# Minibinder mutations against a bacterial HxlR-type protein

Target, a bacterial HTH hxlR-type domain-containing protein: MKQYNIPIEATLEIIGGKWKVVILCHLTKGTKRTSELQRLIPEISVRMLTQQLRELEEDGVIIREIYKEIPPRVEYSLTDYGWSLQNVLNQLTAWGERCIDRKNTEVK

Starting design, an 89-residue minibinder: SEIREIIEELKEILSSDPSKHLRKLASLGARLVELSGNPEAQDLFGYFVAQTGIPDFDEEGEVDVDEEEAEWRTRAIRFIVEVVEKQLQ

The target's site combined a helical face, including Ser35, Val46, Arg47, Thr50 and Arg54, with a wing of strands and a loop running from Arg64 to Val74. Binder helix 3 lay across both, while helix 2 and the loop after helix 3 met the helical face. Nothing was measured: all structures and effects on binding were computed. Each design was made from, and compared with, the best one so far, called the current lead.

## Helix 3 and its neighbours

The predicted effect of L44F on binding was an improvement over the starting design. Leu44, in binder helix 3, had only grazed target Pro71 and Pro72. The phenylalanine rested against Pro72, and binder Phe79 gained contact with target Pro71. Aromatic rings stack well on proline, which may explain the gain. This design became the current lead.

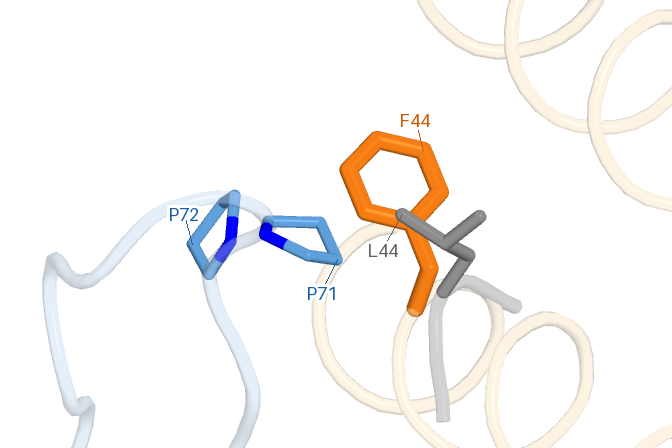
L44F beside target Pro71 and Pro72, with the old side chain in gray, the new one in orange and target residues in blue. The close-ups each come from a single predicted structure, whose polar contacts are dashed; only those that persist from model to model count as bonds in the text.

The variant with F44G, G46I, V49H and Q51V, all in helix 3, was predicted to bind far worse. Binder Phe44 and Val49 had leaned on target Pro72 and Thr50 respectively, while binder Gly46 and Gln51 made only glancing contacts. The variant could not be placed reliably on the target, so its contacts were unknown. Losing the ring and crowding position 46 were both plausible causes.

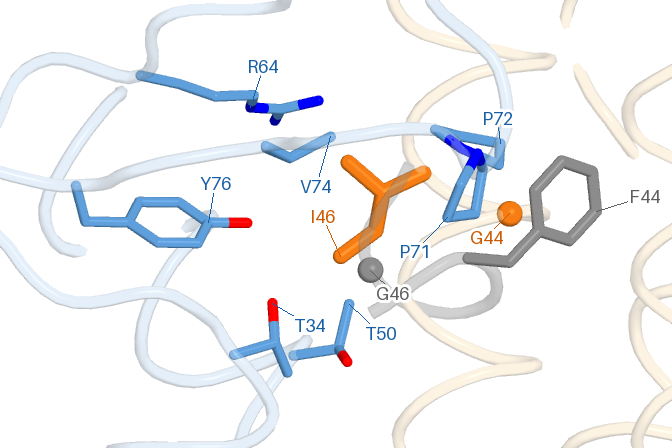
G46I and F44G with target residues including Thr34, Thr50, Pro72 and Val74.

Q42L with P55K registered as a possible gain in predicted affinity. In helix 3, Leu42 kept the glutamine's contacts with target Ser35 and Gln38. In the binder loop, where Pro55 had no lasting contact, Lys55 lay along target Arg54 and formed a salt bridge with target Glu58, although binder Ile54 lost its packing against Arg54. The charge pair may have helped, but neither mutation was tested alone. Both were carried forward.

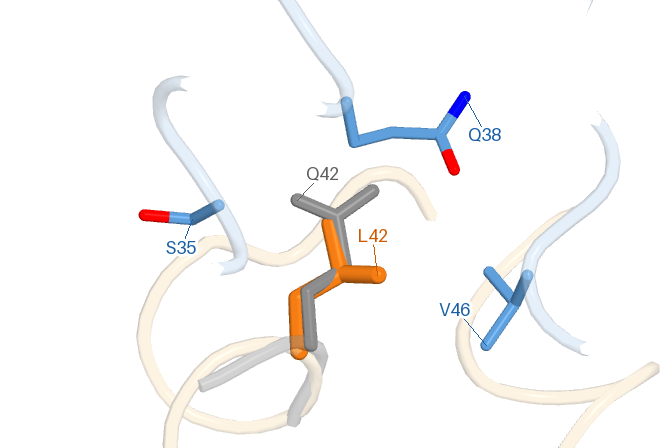
Q42L beside target Ser35, Gln38 and Val46.

For G29A, the computed change in binding was an increase. Neither glycine nor alanine at this helix 2 position touched the target consistently, so contacts did not explain the result. Alanine favors a helix more than glycine does and may have steadied the binder. The mutation was kept.

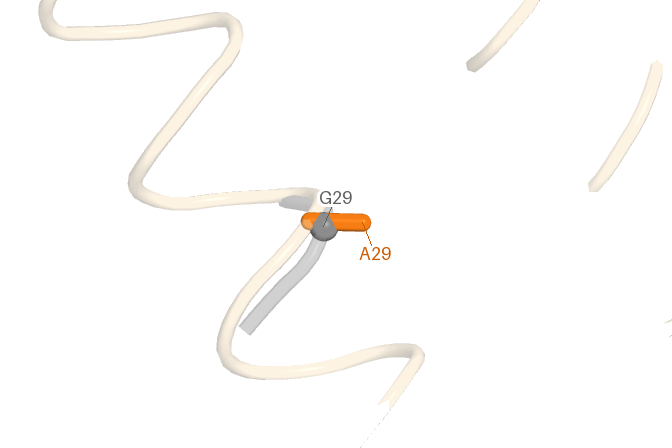
G29A, with no target residue close enough to be drawn.

## Contacts around target Thr34, Val46 and Thr50

Together, V49I, K55P and R75L reduced predicted binding relative to the current lead. Binder Ile49 still met target Thr50, and position 75 in helix 4 had no regular contact before or after. Restoring Pro55 largely removed the contact with target Arg54, and binder Glu34 lost its hydrogen bond to the backbone of target Val46. Losing the lysine was a plausible cause, and the set was dropped.

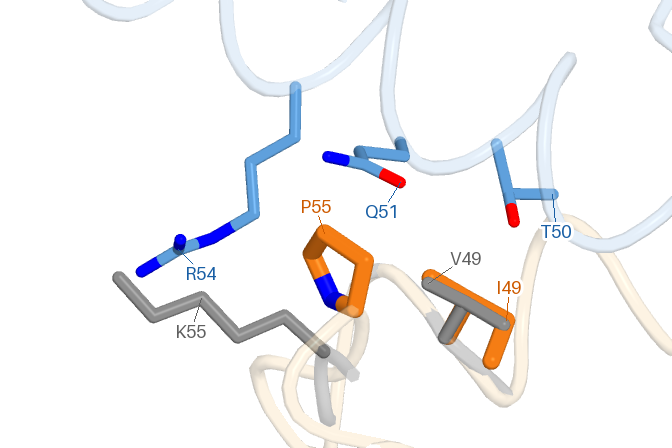
V49I and K55P beside target Thr50, Gln51 and Arg54.

The G46M and F57I variant was expected to bind far worse than the current lead. Binder Met46 pressed against target Thr34 and Thr50, where glycine had made little contact, while Ile57 in the binder loop lost most of the phenylalanine's contact with target Arg47. Methionine may have been too bulky for helix 3 to seat well, or the loss at Arg47 may have been costly. Neither mutation was kept.

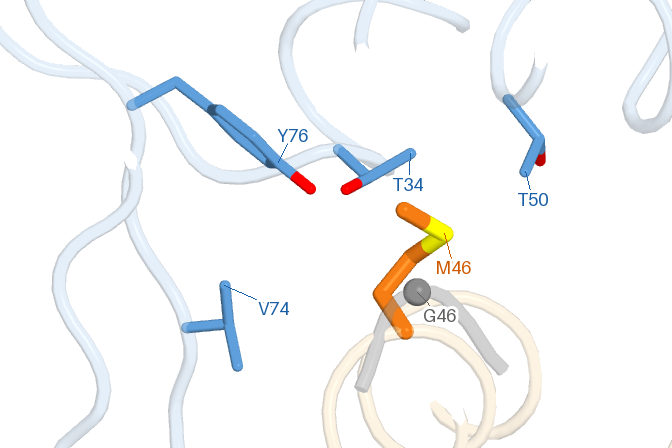
G46M among target Thr34, Thr50, Val74 and Tyr76.

A30E, G46A, Q51M and F57V together signalled a possible rise in modelled affinity. In helix 2, Glu30 replaced the alanine's faint contact with a salt bridge to target Arg47, which binder Val57 now only brushed. Binder Ala46 settled against target Thr34, and binder Met51 engaged target Ile66 and Lys68 more closely than glutamine had. Phe57 was therefore dispensable in this combination, perhaps because Glu30 took over at the arginine. All four mutations entered the current lead.

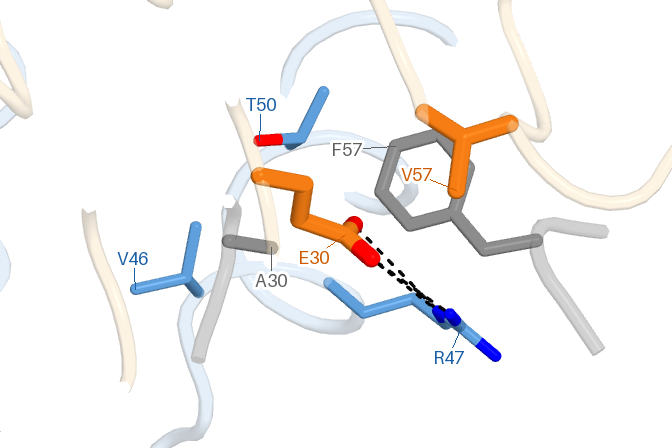
A30E and F57V beside target Val46, Arg47 and Thr50.

For V33A, the predicted change in binding was a large decrease. The smaller helix 2 side chain still touched target Val46, but binder Asp43 lost its packing against target Arg33 and Ser35 and its hydrogen bond to the backbone of target Thr34. New contacts elsewhere did not compensate. Valine's bulk probably helped position the wider interface, and it was retained.

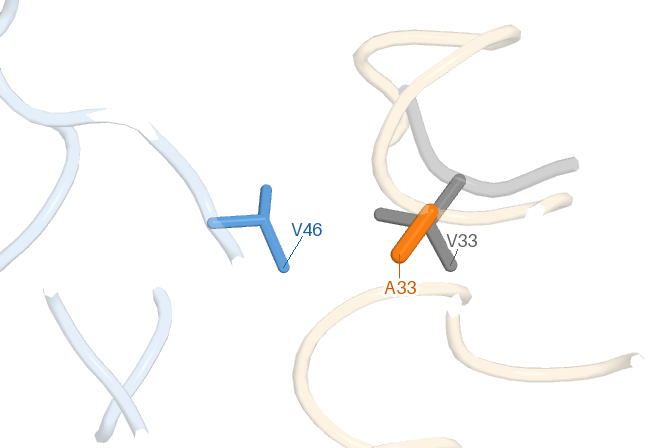
V33A beside target Val46.

## The polar patch and the wing

The modelled effect of P39V, D43E, V57L and F79S was a large reduction in binding. Binder position 39 stayed marginal to target Ser35. Binder Glu43 formed a salt bridge with target Arg33 and kept hydrogen bonds to Ser35, but lacked the aspartate's bond to the target Thr34 backbone. Binder Leu57 lost the faint contact with target Arg47, and Ser79 in helix 4 gave up target Pro71 and Pro72. The longer acid and the missing ring were both plausible causes. The set was discarded.

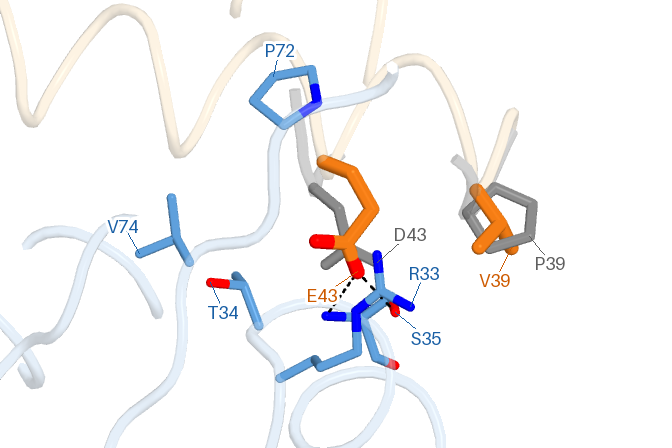
D43E and P39V with target residues including Arg33, Thr34 and Ser35.

The variant carrying E34W, A50E, E69Q and R75F was predicted to bind far worse. In the current lead, binder Glu34 touched target Val46, binder Ala50 sat against target Arg64 and Ile66, binder Glu69 paired with target Lys68, and binder Arg75 met target Ile70. No trustworthy arrangement of the new complex emerged. Crowding at position 50 or losing the salt bridge could have contributed, and none of the mutations was kept.

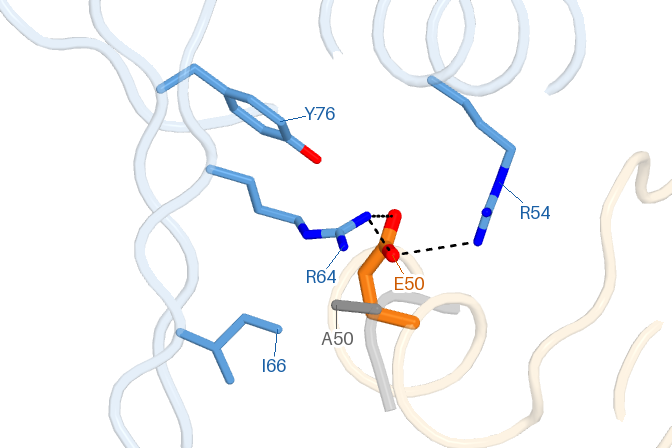
A50E among target Arg54, Arg64, Ile66 and Tyr76.

## The periphery and the wing tip

D17E registered as probably neutral for predicted affinity. This binder loop position had no persistent target contact with either acid, and the charge was unchanged. Binder Lys55 lost contact with target Glu55 at no evident cost. Asp17 stayed.

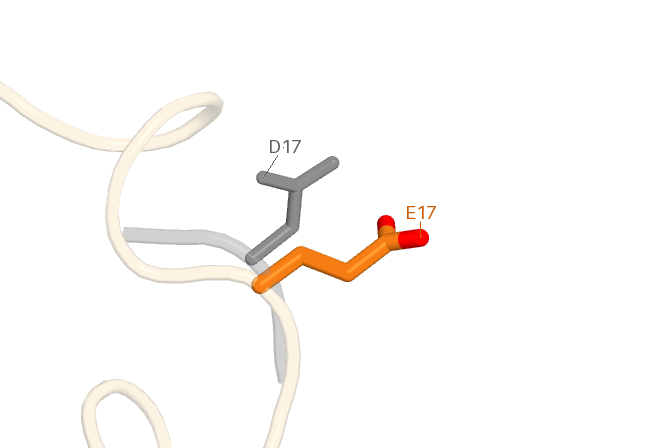
D17E, with no target residue near enough to be shown.

For F79Y, computed binding showed essentially no change. Like phenylalanine, the tyrosine covered target Pro71 and Pro72, suggesting that the ring mattered and the hydroxyl added little. The binder loop gained backbone hydrogen bonds to target Arg54, while helix 3 lost some packing against target Thr34, Thr50 and Val74. The current lead kept Phe79.

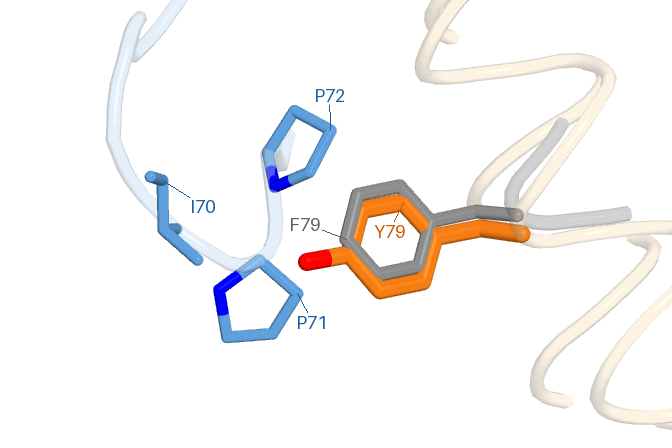
F79Y beside target Ile70, Pro71 and Pro72.

## The end of helix 3 and the following loop

The predicted effect of G53S on binding was roughly neutral. Gly53 in the binder loop had skimmed target Arg54, and serine made no lasting contact. Binder Lys55 lost its contacts, including the salt bridge to target Glu58, while binder Tyr47 and Glu68 engaged target Lys68. These shifts may have offset each other, and the mutation was not adopted.

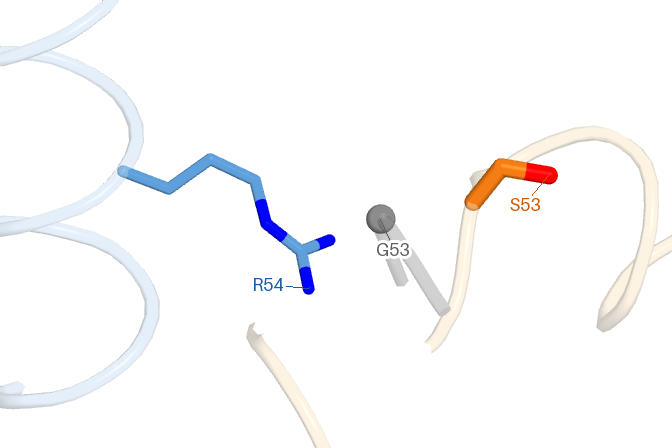
G53S beside target Arg54.

The E9K, V49L and R75L variant was expected to bind better than the current lead. Lys9 in binder helix 1 had no regular target contact, like the glutamate before it. Binder Leu49 kept the contact with target Thr50, binder Leu75 largely lost target Ile70, and the backbone of binder Ile54 gained a hydrogen bond to target Arg54. Leucine suits a helix better than valine or isoleucine, which may have helped at position 49, but no mutation was isolated and R75L had also appeared in a poorer design. All three were carried forward.

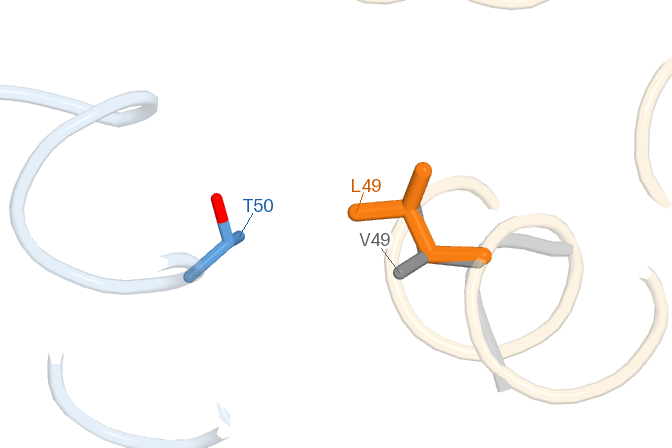
V49L beside target Thr50.

E30W, K55H and L75N together signalled a possible loss of predicted affinity. Binder Trp30 still lay against target Arg47 but could not form the salt bridge. Binder His55 hydrogen-bonded to target Arg54 but lacked the lysine's pairing with target Glu58, and binder Asn75 lost the leucine's light contact with the wing. The missing charge pairs seemed the likeliest explanation, and the current lead stood.

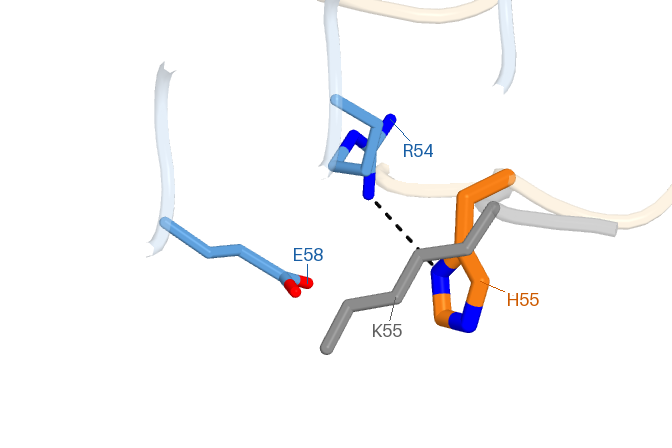
K55H beside target Arg54 and Glu58.

For M51R, the modelled change in binding was a large decrease. Binder Met51 had by now only grazed target Ile66 and Lys68, and arginine made no sustained contact. Binder Val33, Tyr47 and Ala50 lost contacts with target Val46, Arg73 and Ile66 respectively. A positive charge near target Lys68 may have disturbed the binder's seating. Met51 was retained.

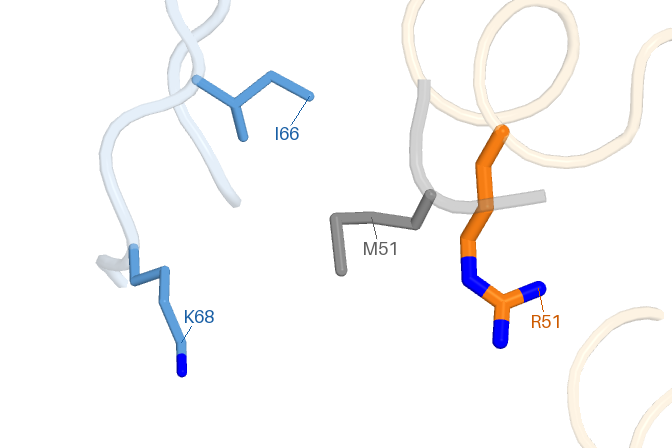
M51R beside target Ile66 and Lys68.

## The whole interface

The best design carried E9K, G29A, A30E, Q42L, L44F, G46A, V49L, Q51M, P55K, F57V and R75L. It was predicted to bind far better than the start, and its interface was modelled with confidence.

Final design: SEIREIIEKLKEILSSDPSKHLRKLASLAERLVELSGNPEALDFFAYFLAMTGIKDVDEEGEVDVDEEEAEWRTLAIRFIVEVVEKQLQ

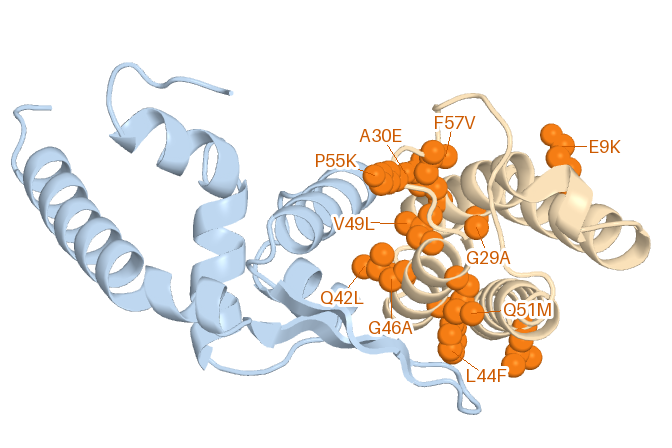
The final complex, with the target in pale blue, the binder in pale orange and side chains that differ from the start as orange spheres.

The predictions favored a binder built around a closely fitted helix 3. Aromatic side chains at binder positions 44, 47 and 79 covered the wing around target Pro71 and Pro72, with phenylalanine or tyrosine serving at 79. Aliphatic binder residues Val33, Leu42 and Leu49 met the helical face around target Val46 and Thr50, and small alanines fitted at binder positions 46 and 50. Binder Asp43 tied into target Arg33, Thr34 and Ser35. Complementary charges surrounded this core: binder Glu30 and Asp58 with target Arg47, binder Lys55 with target Glu58, and binder Glu69 with target Lys68. Away from the target, helix-forming alanine was favored over glycine at binder position 29.

The binder changes most clearly disfavored by the predictions were shrinking Val33 and placing arginine at 51. Combined mutations also argued, less directly, against bulky residues at 46 or 50, lengthening Asp43, removing the rings at 44 or 79, and giving up the charges at 30 and 55.